Minibinder design against a Methanocalculus STAS domain protein

The starting design is a helical minibinder of 91 residues that sits against a STAS domain-containing protein from Methanocalculus. The target sequence shown may be one domain of that protein. All structures and binding effects described here come from computation, and none has been measured.

Target: MLEIETGMEEDIGIIRPSGRLDAASFTLLDAAFERLIGEGLRIIILDAGELLYTSSSGLRVLLSAQKRLKQTGGELRIAALRPEIDAVFTMTGLTSVFTIRESVSEALSG

Starting design: SEDEAIRALIQKFRAQIIVVLLDEDLRRRLTKTIVRNIQRFIRKYYGIDVSARTVRRLLKEMRREYKRYMGLDEEEEEEEEEEEEEEEEDD

Computed backbone of the complex, before any changes:
Amino acid sequence: MLEIETGMEEDIGIIRPSGRLDAASFTLLDAAFERLIGEGLRIIILDAGELLYTSSSGLRVLLSAQKRLKQTGGELRIAALRPEIDAVFTMTGLTSVFTIRESVSEALSG
Amino acid sequence: SEDEAIRALIQKFRAQIIVVLLDEDLRRRLTKTIVRNIQRFIRKYYGIDVSARTVRRLLKEMRREYKRYMGLDEEEEEEEEEEEEEEEEDD
Repeated sequence: MLEIETGMEEDIGIIRPSGRLDAASFTLLDAAFERLIGEGLRIIILDAGELLYTSSSGLRVLLSAQKRLKQTGGELRIAALRPEIDAVFTMTGLTSVFTIRESVSEALSG
Repeated sequence: SEDEAIRALIQKFRAQIIVVLLDEDLRRRLTKTIVRNIQRFIRKYYGIDVSARTVRRLLKEMRREYKRYMGLDEEEEEEEEEEEEEEEEDD
């Protein structure tokens, strides 16, 4: 099950998924990104503090969102990855692909 | 066996490895990193030194099997340059 909260700090969108990002739930996150990008937000933070699992479908959503934001001159920042998910990103080298910060506060600072 | 240990590790990280291997840009950029990290992990947990060639072969195998399973096999991507013996020729 995946629940998604969205918010905004000034011009920065914040998306907070809770639970499992998988083939059954990835469209919820995709829709959240699409909505915020469509509203003109160029910087979006994914608050991953309650993200417990991500599948290949979930990772593809993140890659797509990053590509769309980059095309607008913006960026995706991923914050507060749990250690087990961070280890997976490190193993695959995805840490060099995404902008990763330890906290939402750090991600807000840029 | 060496192959079995490598396959077990690839399966453990399957979701993330397959995302990289199916994206042409990420595959080109990150395959060496994945290979190196698999070699380090296998050394650490199994005490075995595995060759990069063996790891690359098994990654290609997983990618091909995944594409077949998902019905995504449009073209075989075995068109990578095959190394033939280089012949010195006077040009």

The binder meets the target with its first two helices. From helix 1, Phe13, Ala15, Gln16, Val19 and Val20 cover a largely nonpolar patch that includes the target's Leu59, Val88, Met91 and Leu94, with serines at one edge. From helix 2, Leu26, Leu30, Ile34 and Asn37 run from the target's Leu63 and Val97 past Gly93 to Met91. Each trial alters the working design, meaning the best one so far, and is compared with it.

Trial 1. Ala15 changes to Phe and Arg29 to Glu. Ala15 rests on the target's Ser55 and Ser56, while Arg29 only grazes its Ser96. This variant is predicted to bind far less tightly, and is dropped. No reliable bound pose emerges. A phenyl ring may be too bulky beside the serines, though the charge reversal at position 29 could also be responsible.

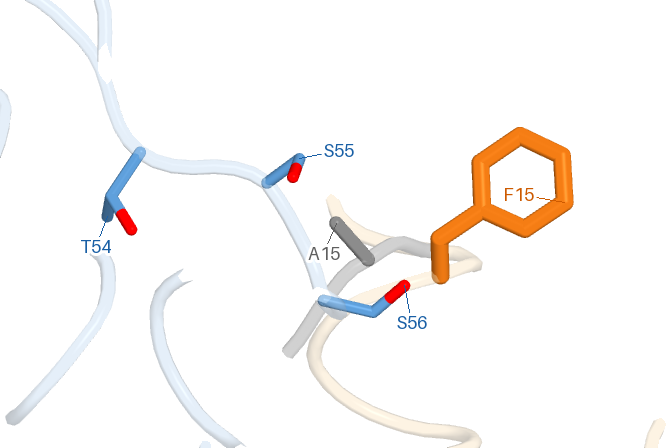
Ala15 to Phe near the target's Thr54, Ser55 and Ser56, with the old side chain gray, the new one orange and target residues blue. Here and below, any dashes link polar atoms that lie close in one sampled model; the description keeps to bonds found in a majority of the models.

Trial 2. Gln16 changes to Tyr and Val20 to Met. Gln16 hydrogen-bonds to the backbone of the target's Thr54 and touches its Leu59, Val88 and Thr92; Val20 lies against its Leu94. With these changes, predicted binding falls steeply, and neither is kept. The binder has no dependable placement, perhaps because two larger side chains crowd the middle of the interface.

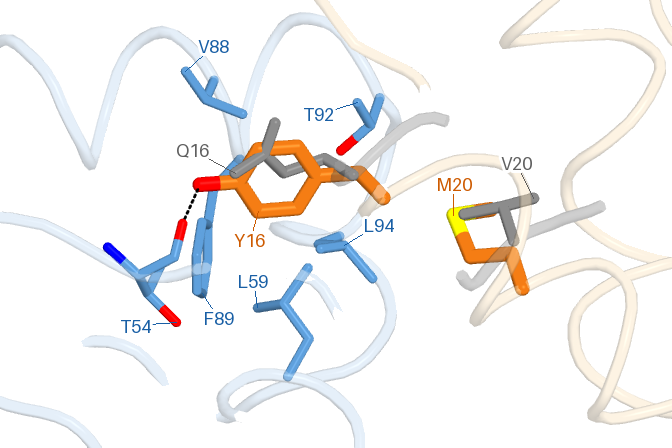
Gln16 to Tyr and Val20 to Met, with target residues including Thr54, Leu59, Val88 and Leu94.

Trial 3. Ile34, which sits against the target's Thr92, changes to Val. Relative to the working design, this makes a poorer predicted binder, so Ile stays. Val still reaches Thr92, but the binder's Gln16 loses its hydrogen bond to the target's Thr54. Removing one carbon may loosen the fit enough to shift the neighboring helix.

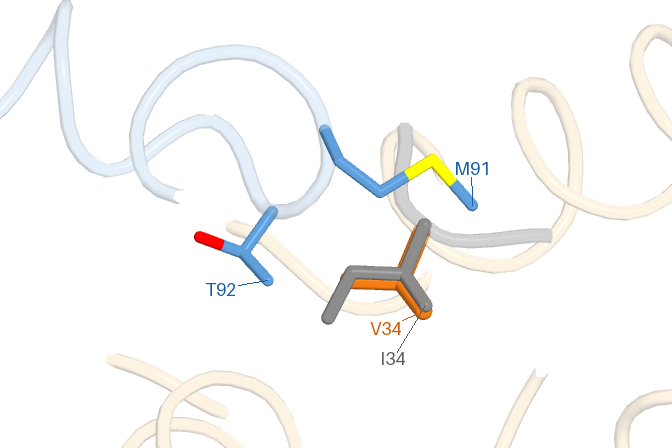
Ile34 to Val beside the target's Met91 and Thr92.

Trial 4. Phe13 changes to Ile and Leu26 to Phe. Phe13 covers the target's Val88 and Met91, and Leu26 meets its Leu63 and Val97. The variant is expected to bind less tightly and is set aside. Its pose is uncertain. Both positions stay hydrophobic, which suggests that shape matters at one or both.

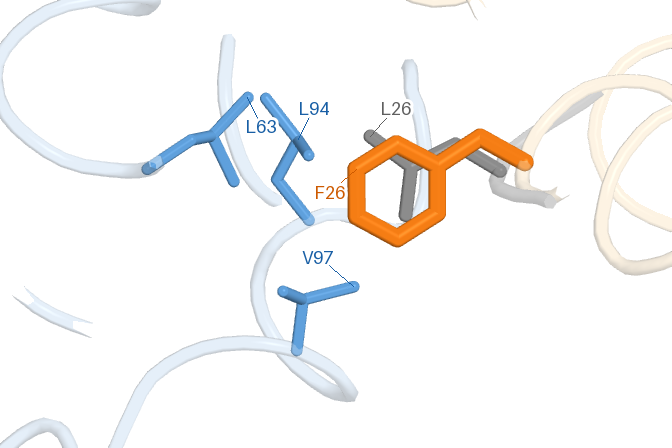
Leu26 to Phe, overlaid on the earlier design's pose, with the target's Leu63, Leu94 and Val97.

Trial 5. Glu78, in helix 4 and without lasting target contact, changes to Ala. Computed binding stays about flat, and the working design keeps Glu. Ala makes no steady contact either, as fits a position away from the interface.

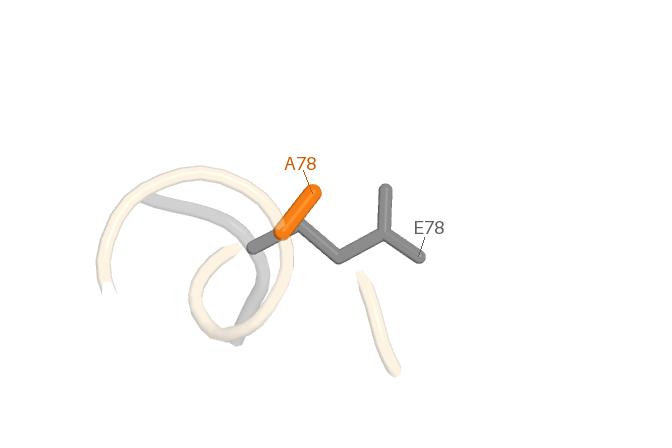
Glu78 to Ala, with no target residue near enough to draw.

Trial 6. Leu30 changes to Gln and Asn37 to Gln. Leu30 lies over the target's Gly93, while Asn37 touches its Met91 and hydrogen-bonds to that residue's backbone. The pair makes a much poorer predicted binder and is discarded. No convincing complex forms in the model. Gln30 may bring a polar amide into a nonpolar contact, and Gln37 may be too long for the backbone hydrogen bond.

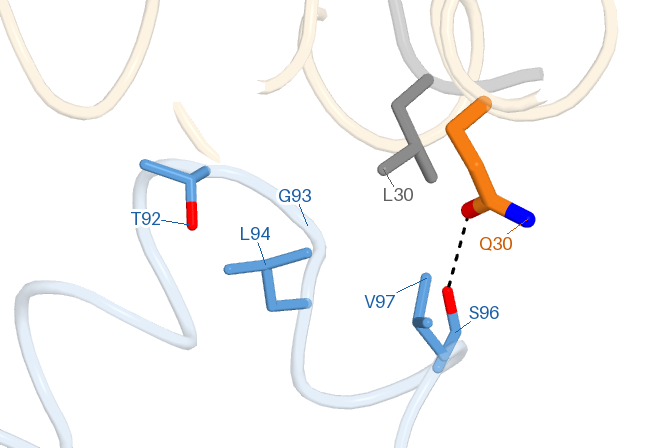
Leu30 to Gln near the target's Gly93, Leu94 and Val97.

Trial 7. Gln16 changes to Met and Ile38 to Lys. Gln16 bridges the target's Thr54 backbone and the patch around Val88, and Ile38 brushes its Met91. This variant is predicted to bind much more weakly and goes no further. Its placement is unresolved. Met may fit position 16 badly, or Lys may put an unwelcome charge near the target's Met91; the trial cannot separate the two.

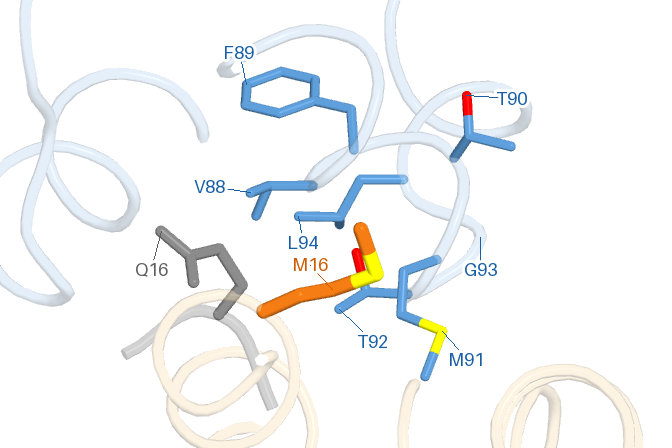
Gln16 to Met, overlaid on the earlier design's pose, with target residues including Val88, Met91 and Thr92.

Trial 8. Val19 and Leu26 both change to Ala. Val19 contacts the target's Ser56 and Leu59, and Leu26 its Leu63 and Val97. Predicted binding drops sharply, so both original residues remain. The model finds no trustworthy pose, probably because two methyl groups leave too much of the hydrophobic surface uncovered.

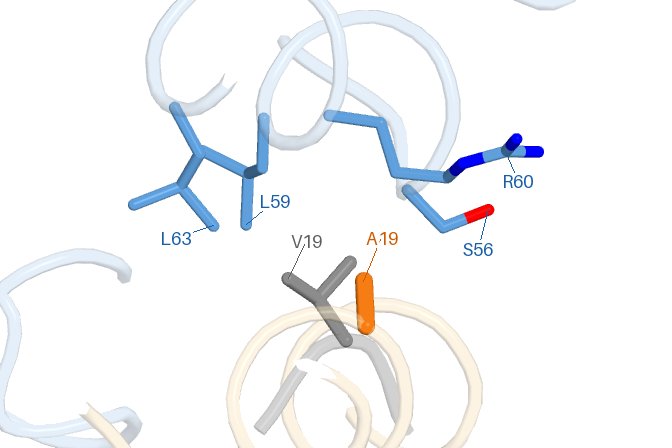
Val19 to Ala beside the target's Ser56, Leu59, Arg60 and Leu63.

Trial 9. Ala15 changes to Asp and Gln16 to Pro. Ala15 sits by the target's Ser55 and Ser56, and Gln16 reaches its Thr54, Leu59, Val88 and Thr92. Together they make a better predicted binder, which becomes the working design. Asp15 keeps the serine contacts and adds a hydrogen bond to the target's Tyr53. Pro16 rests on the target's Val88 and Thr92 without the Thr54 bond, and the binder's Asn37 stops packing against Met91. A carboxylate plausibly suits this hydroxyl-rich edge, and compact Pro may fit where Tyr and Met would not, but neither change can take the credit alone.

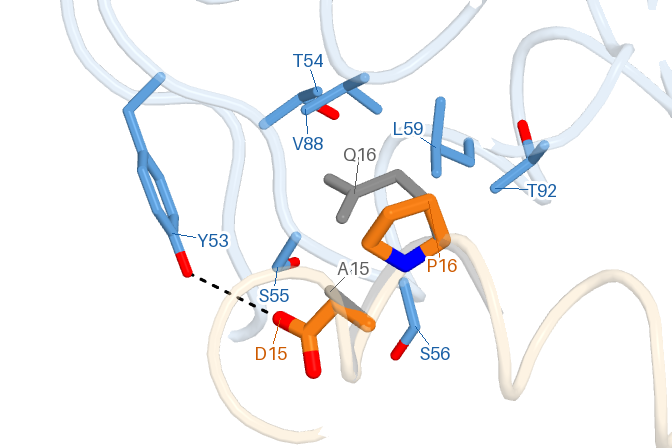
Ala15 to Asp and Gln16 to Pro, with target residues including Tyr53, Ser55, Ser56, Val88 and Thr92.

Trial 10. Leu26 changes to Val and Asn37 to Asp. Leu26 now touches the target's Leu63, and Asn37 hydrogen-bonds to the backbone of its Thr90 and Met91. The variant is predicted to bind far less tightly and is rejected. It yields no credible pose. Val has a shorter reach, and Asp cannot donate hydrogen bonds to backbone carbonyls as Asn can, so either could be the cause.

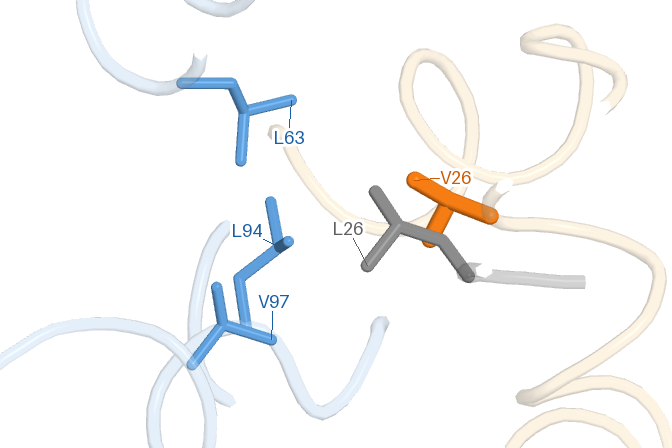
Leu26 to Val, overlaid on the earlier design's pose, with the target's Leu63, Leu94 and Val97.

Trial 11. Leu9 changes to Val and Ile34 to Phe. Leu9 leans on the target's Met91, and Ile34 on its Thr92. Modelled binding goes down a long way, and the pair is left behind. Val9 has no steady contact, Phe34 still meets Thr92, and the binder's Leu26 picks up the target's Val97. Less cover for Met91 or an awkward fit of the ring may account for the loss.

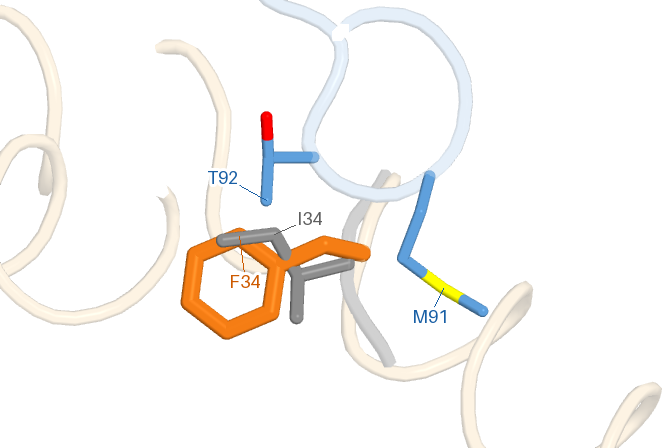
Ile34 to Phe next to the target's Met91 and Thr92.

Trial 12. Asp15, which hydrogen-bonds to the target's Tyr53 and touches its Ser55 and Ser56, changes to Thr. The result is a poorer predicted binder, so Asp is retained. Thr keeps both serine contacts but loses the Tyr53 bond, while the binder's Asn37 packs against the target's Met91 again. This single change shows that Asp is favored over Thr here, possibly for its hydrogen bonding or because Asp often sits well just before a helical proline.

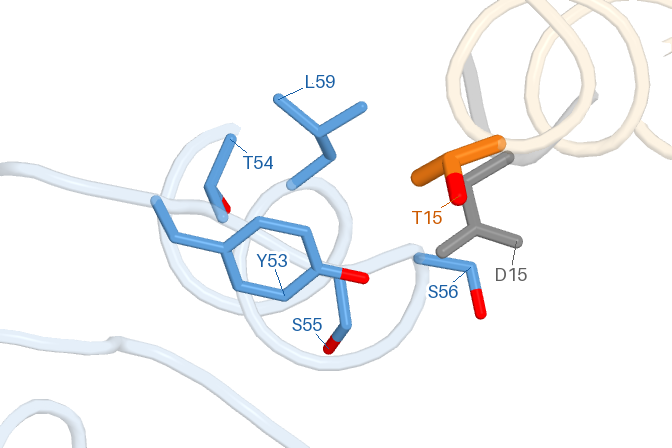
Asp15 to Thr, with target residues including Tyr53, Ser55 and Ser56.

Trial 13. Asp23 changes to Met and Ile34 to Tyr. Asp23 lies in a loop without steady target contact, and Ile34 meets the target's Thr92. This variant is expected to bind far more weakly and is not kept. No pose can be assigned with confidence. A second poor result with an aromatic at position 34 hints at limited room, although losing Asp23 could also unsettle the loop.

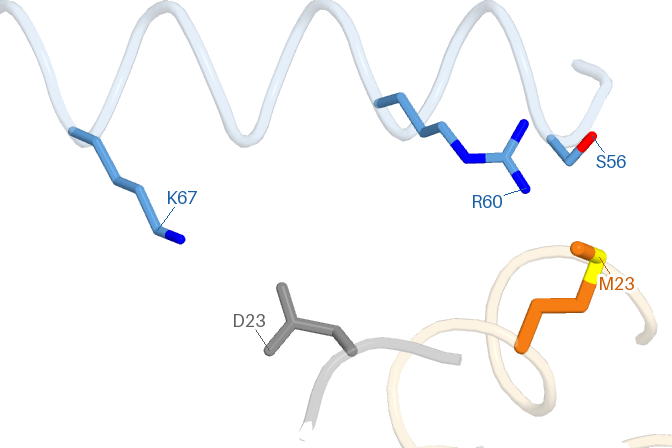
Asp23 to Met, overlaid on the earlier design's pose, with the target's Ser56, Arg60 and Lys67.

Trial 14. Gln11 changes to Asn and Ile18 to Leu, both in helix 1 and neither in steady contact with the target. Predicted binding goes up, and both join the working design. The new residues make no steady contact either. The binder's Asn37 regains its packing on the target's Met91, while Asp15 loses the target's Tyr53 and Ser55, so the Tyr53 bond appears dispensable. The contacts do not readily explain the gain; a shift in helix 1 is one possibility.

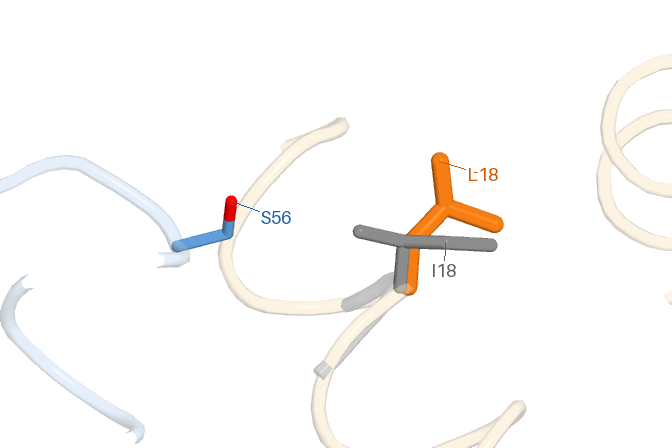
Ile18 to Leu near the target's Ser56.

Trial 15. Leu9, which rests on the target's Met91, changes to Met. This makes a roughly equivalent predicted binder, and Leu stays. Met9 holds the same contact, and the binder's Ile38 now packs against Met91 too. Either long nonpolar side chain seems to serve.

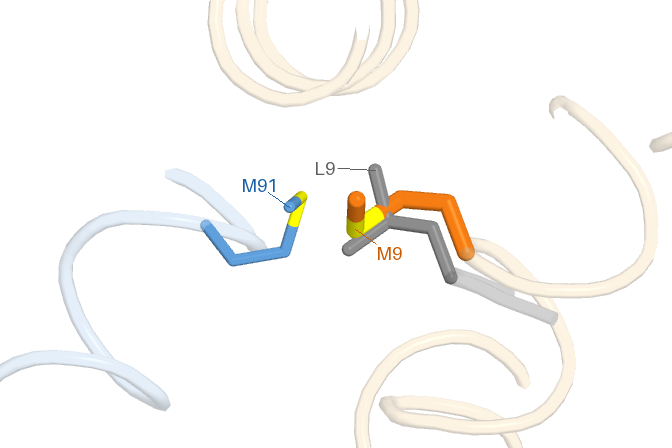
Leu9 to Met beside the target's Met91.

Trial 16. Arg29 changes to Glu and Leu30 to Tyr. Arg29 skims the target's Ser96 and Val97, and Leu30 covers its Gly93. The variant is predicted to bind much less tightly and is abandoned. It has no reliable pose. Tyr may be too large to lie so close to the target's backbone, but Glu29, also present in trial 1, is equally suspect.

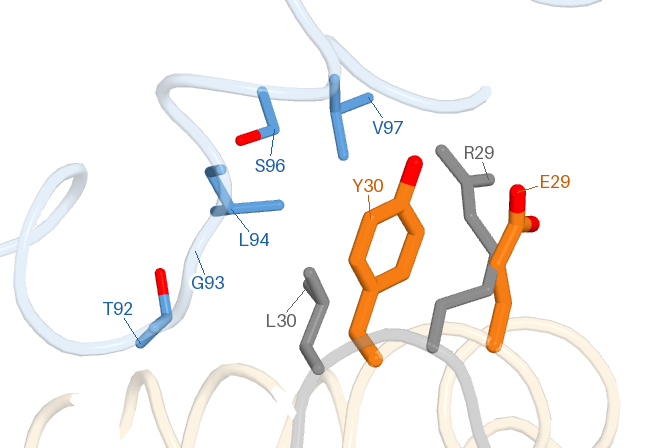
Leu30 to Tyr and Arg29 to Glu, with target residues including Gly93, Ser96 and Val97.

Trial 17. Ile17, in only faint contact with the target's Thr92, changes to Leu. Computed binding rises, and the change is kept. Leu17 packs against Thr92, while the binder's Val19 gains the target's Arg60 and Leu30 gains its Val97. The binder's Asn37 gives up both its packing and its hydrogen bond with Met91. Leu branches farther from the backbone than Ile, which may let it reach Thr92 and seat the helices more closely.

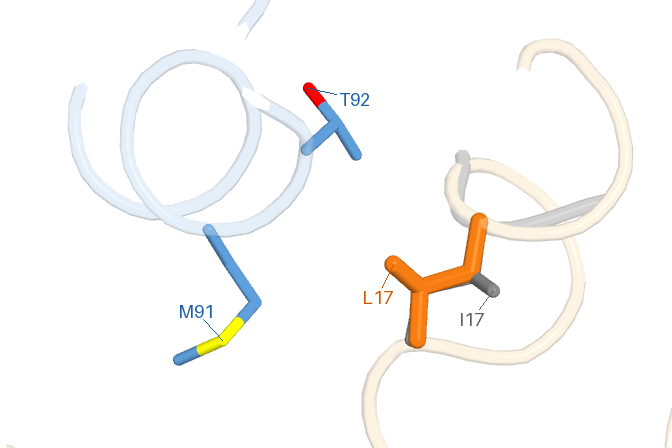
Ile17 to Leu beside the target's Met91 and Thr92.

The design from trial 17 is the best overall. It carries Gln11 to Asn, Ala15 to Asp, Gln16 to Pro, Ile17 to Leu and Ile18 to Leu, all in helix 1. It is predicted to bind far better than the starting design, and its interface is modelled with confidence.

Final design: SEDEAIRALINKFRDPLLVVLLDEDLRRRLTKTIVRNIQRFIRKYYGIDVSARTVRRLLKEMRREYKRYMGLDEEEEEEEEEEEEEEEEDD

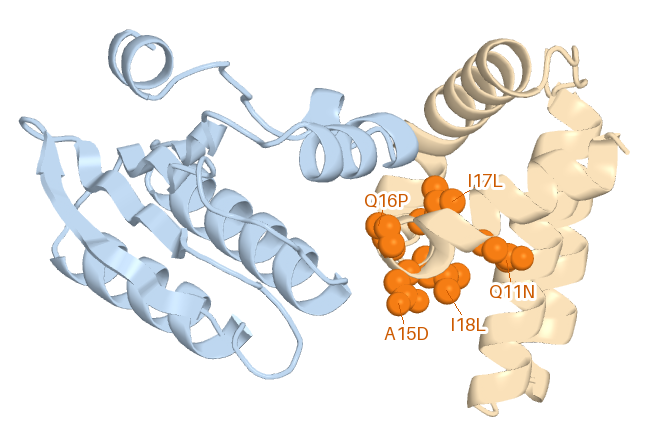
The whole final complex, with the target pale blue, the binder pale orange and side chains that differ from the start shown as orange spheres.

For this target, the predictions favor closely fitted nonpolar side chains on two helices. The binder's Leu9, Phe13 and Phe41 gather around the target's Met91, and Met also serves at position 9. Compact Pro16 joins Phe13 on the target's Val88. At the target's Thr92, Leu is preferred to Ile at binder position 17, and Ile to Val at 34. The binder's Val19, Val20, Leu26 and Leu30 cover the target's Leu59, Leu94, Leu63 and Gly93, respectively.

Polar residues are favored at the edges. The binder's Asn37 hydrogen-bonds to the backbone of the target's Thr90, and Asp is preferred to Thr at position 15, although it has no steady contact in the final model. The predictions discourage shortening the hydrophobic contacts, adding aromatics at binder positions 15, 16, 26, 30 or 34, replacing Asn37, and putting Glu at 29. Most of these warnings come from paired changes, so they are less certain for any one position.